The target is the NIF system FeS cluster assembly NifU N-terminal domain-containing protein from Gammaproteobacteria.

Target sequence: MNSSIEILKEAFFDTDHVLIATDETDQYTAGFSDNAQNMWVKFYLITSNSKIIDAKYEVKGCQYLVALTSLFTNSIINQDIFCLADFDYQSLVSLIDLPKNRQDRLFLLEDAVKDCINHFERG

Starting minibinder sequence: NPLVEALKTAPSLEEYDRRLQAVIDDLDRELQKAPSFSAMAKKFKEIGKELKEADAIFLRNMAEAAANQ

All structures and outcomes here are computed predictions, not laboratory measurements.

In trial 1, the binder carrying p.Ala34Lys and p.Lys45Glu shows a large loss of predicted affinity in comparison to the parent (the best design so far, here the starting one). The backbone of binder loop residue Ala34 hydrogen-bonds to target Lys60, while Lys45 in binder helix 3 only grazes target Thr15. Placing a lysine near target Lys60 may cause repulsion, but the variant cannot be positioned reliably, so the cause is uncertain. The parent is retained.

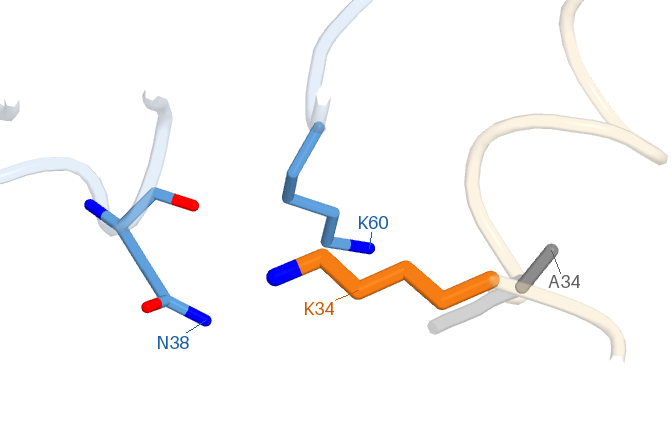
Substitution p.Ala34Lys, overlaid on the parent's pose, with the old side chain gray, the new one orange and target Asn38 and Lys60 blue. Each close-up shows one of several predicted models, with close polar atoms joined by dashes; only those that persist from model to model count as bonds in the text.

In trial 2, the p.Gln32Glu and p.Ser38Trp variant is predicted to bind worse than the parent. Binder position 32, in helix 2, keeps its backbone hydrogen bond to target Lys60. In binder helix 3, Trp38 rests against target Ala21 but loses the serine hydroxyl's hydrogen bond to target Glu58, and binder Leu31 parts from target Cys62. The new packing may not make up for these losses. Neither substitution is kept.

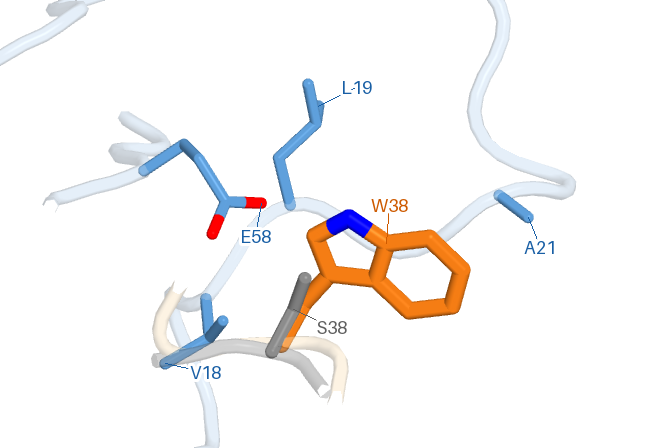
Substitution p.Ser38Trp with target Val18, Leu19, Ala21 and Glu58.

Trial 3 changes the binder by p.Tyr16Ala, p.Ser38Met and p.Leu51Tyr, and what follows is a severe impairment of predicted binding. In the parent, Tyr16 lies at the margin near target Glu6, Ser38 hydrogen-bonds to target Glu58, and Leu51 meets target Phe13. Methionine lacks the serine hydroxyl and tyrosine may crowd the leucine's site, but with no dependable model of the complex, neither idea can be checked. The parent stands.

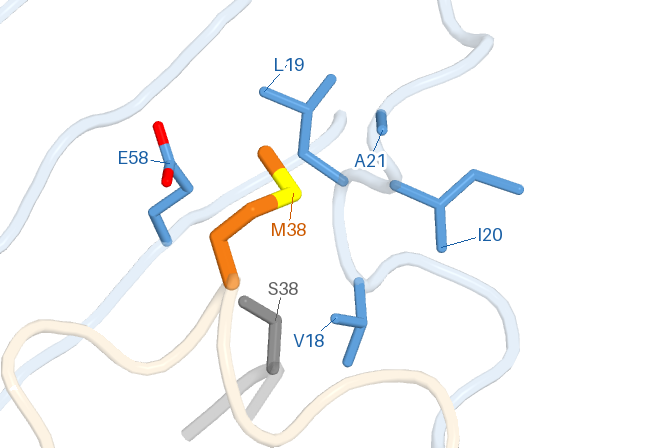
Substitution p.Ser38Met with target Val18, Leu19, Ile20, Ala21 and Glu58.

In trial 4, p.Gln21Trp, p.Gln32Asn and p.Phe44Trp together greatly reduce modelled binding relative to the parent. Before the change, binder Gln21 lies against target Ile5, the backbone of binder Gln32 bonds to target Lys60, and binder Phe44 meets target Phe12 and Phe13. The bulky tryptophans may overfill these sites, although the variant's placement is too uncertain to tell. All three substitutions are dropped.

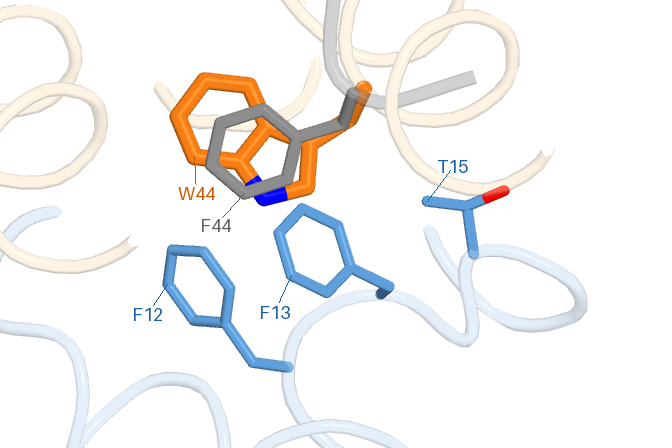
Substitution p.Phe44Trp with target Phe12, Phe13 and Thr15.

For p.Asp28Asn and p.Ala34Gly in trial 5, the computed result is much weaker binding than the parent's. Asp28 in binder helix 2 sits against target Cys62 and Gln63 and hydrogen-bonds to both the backbone and side chain of the latter. Neutral asparagine may accept these bonds less well, and glycine may loosen the binder loop beside target Lys60. No reliable binding mode emerges to distinguish these possibilities, and the parent is retained.

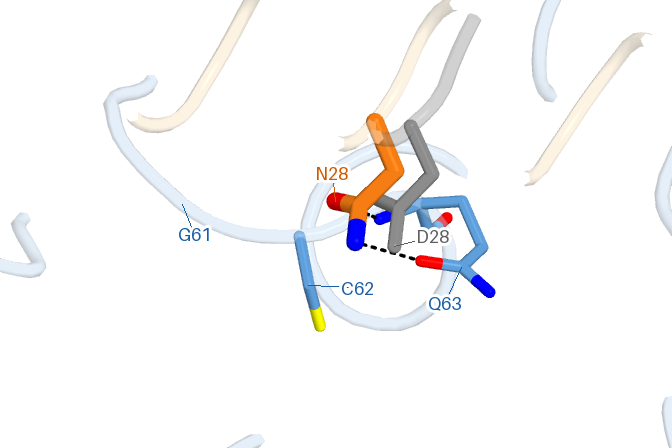
Substitution p.Asp28Asn with target Gly61, Cys62 and Gln63.

In trial 6, judged against the parent, p.Leu20Trp with p.Ser38Asn confers diminished predicted binding. Leu20 in binder helix 2 touches target Ile5 and Lys9, whereas the tryptophan touches Lys9 and Phe13. Binder Asp17 and Gln21 also leave target Ile5, and binder Ile24 leaves target Leu8. Binder Asn38 exchanges hydrogen bonds with target Glu58 for bonds to the target backbone at Leu19, Tyr57 and Val59. The lost packing along the target helix may outweigh these new bonds. The pair is not kept.

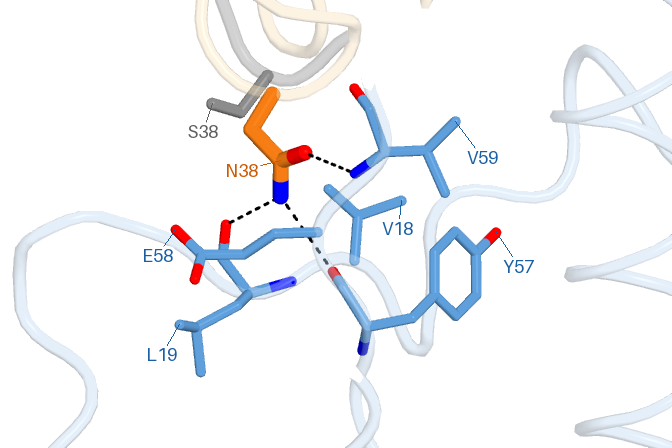
Substitution p.Ser38Asn with target Val18, Leu19, Tyr57, Glu58 and Val59.

In trial 7, the binder carrying p.Leu20Gln and p.Ala34Glu shows a loss of predicted affinity compared with the parent. Binder Gln20 hydrogen-bonds to target Glu6 and Lys9 but no longer covers target Ile5. Binder Glu34 preserves the backbone bond to target Lys60, while binder Leu31 loses target Phe12 and Cys62. Polar bonds, which compete with water, may be a poor exchange for this nonpolar contact. The parent is unchanged.

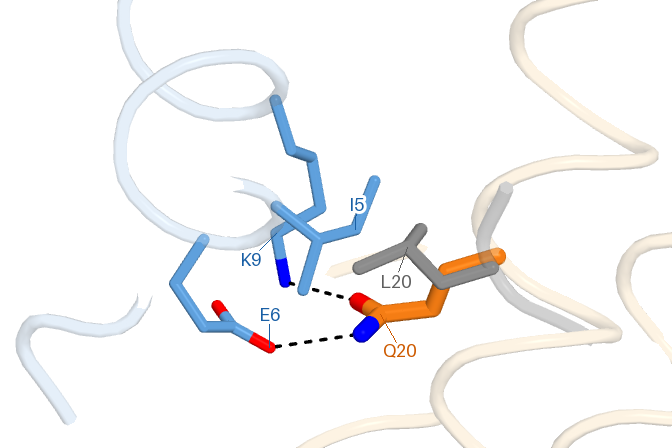
Substitution p.Leu20Gln with target Ile5, Glu6 and Lys9.

In trial 8, the p.Asp17Ile and p.Leu27Tyr variant is predicted to bind far better than the parent. Both sites are in binder helix 2. Ile17 keeps the contact with target Ile5 and removes a negative charge near target Glu6, while Tyr27 meets target Phe12 and Phe13 as the leucine does. Binder Ile24 now reaches target Ile5, binder Phe37 shifts from target Thr15 to Tyr57, and binder Ala41 takes up Thr15. This repacking may contribute, but neither substitution can be credited alone. The variant becomes the parent.

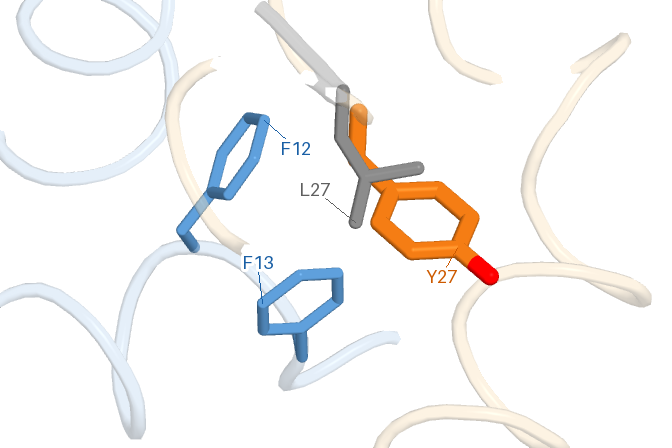
Substitution p.Leu27Tyr with target Phe12 and Phe13.

Trial 9 changes the binder by p.Leu20Phe and p.Asp25Ser, and predicted binding is sharply impaired. Binder Phe20 still touches target Ile5 and Lys9, but Ser25, also in helix 2, loses the aspartate's hydrogen bond to target Gln63. Binder Ile24, Ala41 and Leu51 each give up some packing. These losses appear to outweigh a new salt bridge from binder Asp55 to target Lys9. Neither substitution is carried forward.

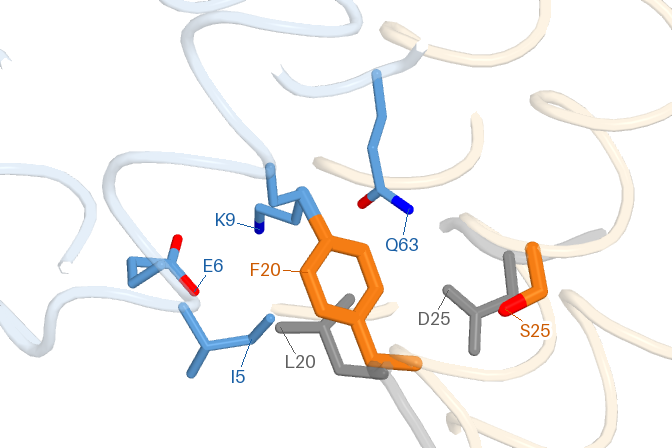
Substitutions p.Leu20Phe and p.Asp25Ser with target Ile5, Glu6, Lys9 and Gln63.

In trial 10, p.Phe44Ile and p.Leu51Phe greatly reduce computed binding relative to the parent. In binder helix 3, Ile44 keeps target Phe13 but trades Phe12 for Thr15, while Phe51 retains the leucine's partners, target Lys9 and Phe13. Binder Ile24 also loses target Phe12, and binder Asp28 loses its bond to the target Gln63 side chain. Moving the aromatic ring along the helix may spoil the fit around the target's phenylalanines. The parent stands.

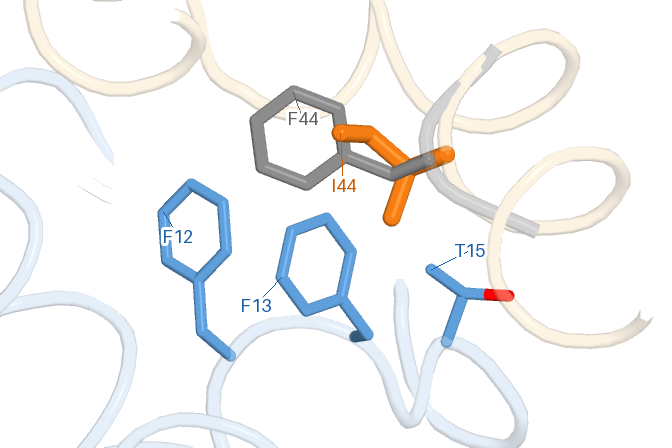
Substitution p.Phe44Ile with target Phe12, Phe13 and Thr15.

For p.Ile17Glu and p.Ala41Leu in trial 11, the computed result is tighter binding than the parent's. Leu41 in binder helix 3 reaches target Val18 as well as Thr15, plausibly filling space that alanine leaves open, although binder Phe37 and Ser38 lose backbone bonds to target Glu58. Binder Glu17 still lies against target Ile5. Its negative charge is evidently tolerated here, which cautions against attributing trial 8 simply to charge removal. Both substitutions enter the parent, their separate effects unresolved.

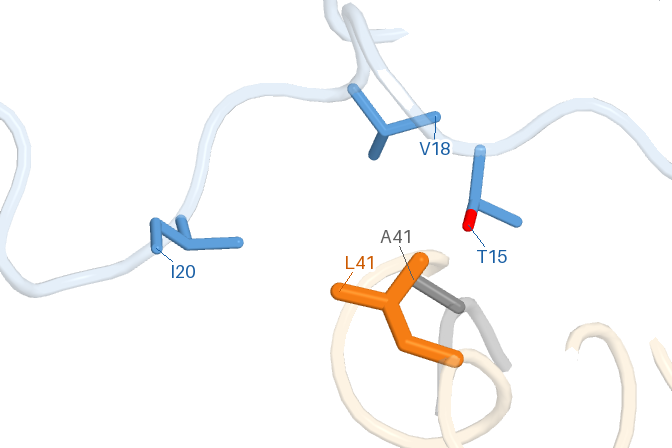
Substitution p.Ala41Leu with target Thr15, Val18 and Ile20.

In trial 12, judged against the parent, p.Ala6Arg with p.Arg18Lys confers essentially no change in predicted binding. Binder positions 6, in helix 1, and 18, in helix 2, make no persistent contact with the target before or after substitution, which probably explains the result. The parent is retained.

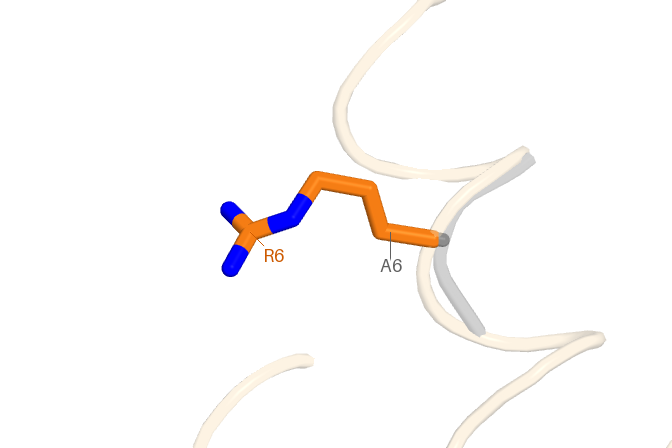
Substitution p.Ala6Arg, with no target residue near enough to be drawn.

In trial 13, the binder carrying p.Asp28Ile, p.Ser38Leu and p.Leu51Tyr shows a large loss of predicted affinity compared with the parent. The isoleucine side chain cannot make the hydrogen bonds that join binder Asp28 to target Gln63. In this parent, Ser38 only brushes target Leu19, and Leu51 lies against target Lys9 and Phe13. Losing the aspartate is a plausible cause, in line with trial 5, but it is not tested alone and the variant has no trustworthy pose. None of the three is kept.

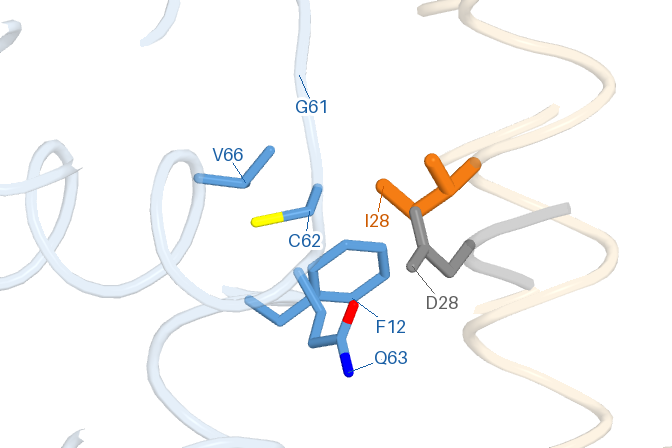
Substitution p.Asp28Ile with target Phe12, Gly61, Cys62, Gln63 and Val66.

In trial 14, the p.Gln32Glu and p.Ile47Leu variant is expected to bind far worse than the parent. Binder Gln32 makes only glancing contact, whereas Glu32 touches target Cys62 and bonds through its backbone to target Lys60. Leu47 in binder helix 3 stays against target Phe13. Elsewhere, binder Ile24, Tyr27 and Phe44 lose contacts while binder Leu31, Ala34 and Ser36 gain them. These mixed changes do not explain so large a drop. The pair is discarded.

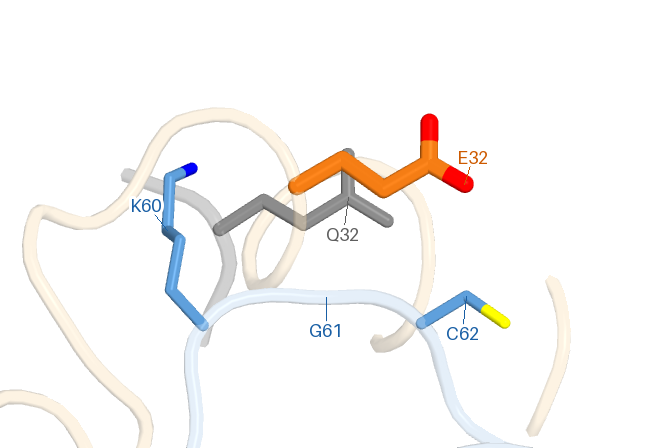
Substitution p.Gln32Glu with target Lys60, Gly61 and Cys62.

Trial 15 changes the binder by p.Tyr27Ser, p.Phe37Tyr and p.Asp55Glu, and what follows is enhanced predicted binding. In binder helix 3, Tyr37 keeps the ring's contacts with target Val18 and Val66, adds Thr15 and Val59, and hydrogen-bonds to the target backbone at Phe12 and, through its own backbone, at Val59. Binder Glu55 forms a salt bridge with target Lys9, despite the nearby acidic target residues Glu6 and Glu10. Binder Ser27 touches target Phe12 and Phe13, so a ring seems dispensable there. The new polar interactions may underlie the gain, though none is isolated. All three substitutions enter the parent.

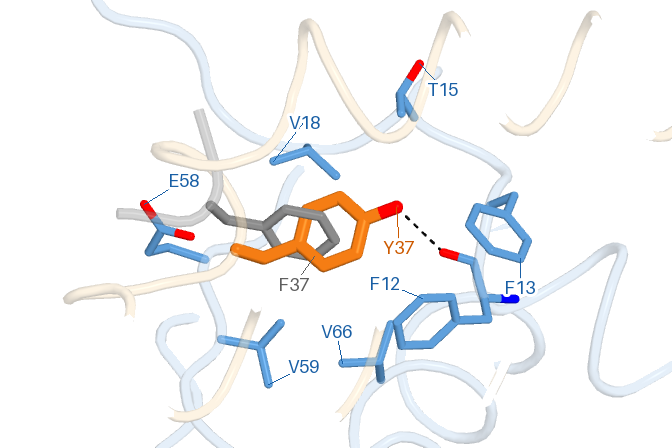
Substitution p.Phe37Tyr with target Phe12, Phe13, Thr15, Val18, Glu58, Val59 and Val66.

In trial 16, p.Tyr16Arg, p.Leu31Asp and p.Gly48Tyr greatly reduce modelled binding relative to the parent. Binder Tyr16 and Gly48 only skim target Glu6 and Phe13, respectively, and the backbone of binder Leu31 bonds to target Lys60. Aspartate may bring charge into a nonpolar setting, and tyrosine may not fit in glycine's place, but the complex is too uncertain to confirm either. The parent is retained.

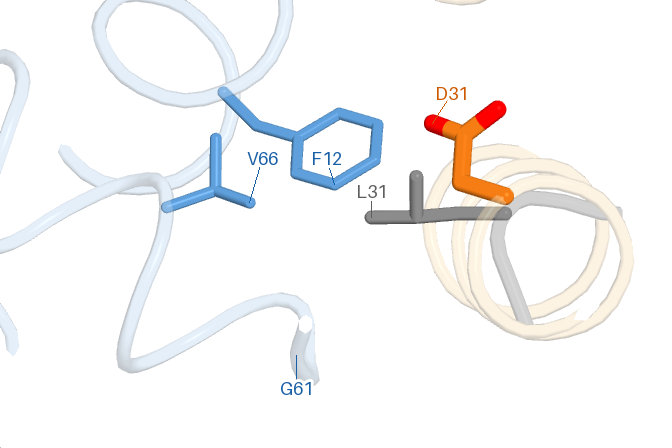
Substitution p.Leu31Asp, overlaid on the parent's pose, with target Phe12, Gly61 and Val66.

The best design overall is that of trial 15, which is predicted to bind far better than the start and has a confidently modelled interface. Its net substitutions are p.Asp17Glu, p.Leu27Ser, p.Phe37Tyr, p.Ala41Leu and p.Asp55Glu.

Final sequence: NPLVEALKTAPSLEEYERRLQAVIDDSDRELQKAPSYSAMLKKFKEIGKELKEAEAIFLRNMAEAAANQ

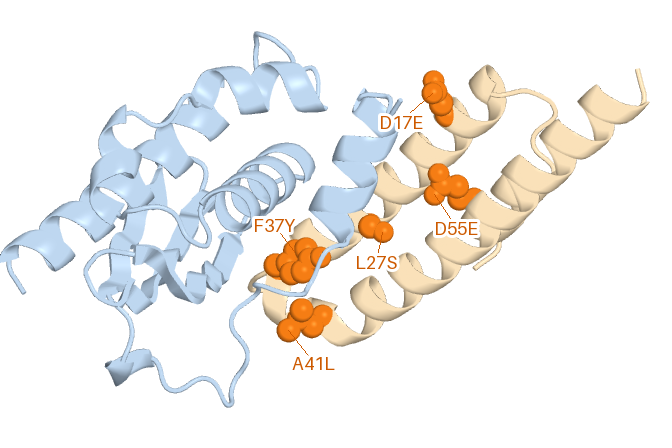
The whole final complex, with the target pale blue, the binder pale orange and side chains that differ from the start as orange spheres.

Against this target, the predictions favor well-fitted nonpolar packing bordered by hydrogen bonds. Aliphatic binder residues Leu20 and Ile24 cover target Ile5, Leu8 and Lys9, while binder Phe44, Ile47 and Leu51 cover the patch formed by target Phe12 and Phe13. Near target Thr15 and Val18, the favored binder residues are leucine at 41 and tyrosine at 37, which combines packing with hydrogen bonding. Polar support comes from binder Asp25 and Asp28 at target Gln63, binder Ser36 and Ser38 at target Glu58, binder Glu55 at target Lys9, and the binder backbone at 31, 32 and 34 beside target Lys60. Binder positions 17 and 27 accept quite different side chains.

The predictions disfavor variants that replace binder Asp25, Asp28, Leu31, Gln32, Ala34, Ser38 or Phe44, put an aromatic or polar residue at 20, or put an aromatic residue at 51. Because every trial combines substitutions, these preferences for single positions remain inferences.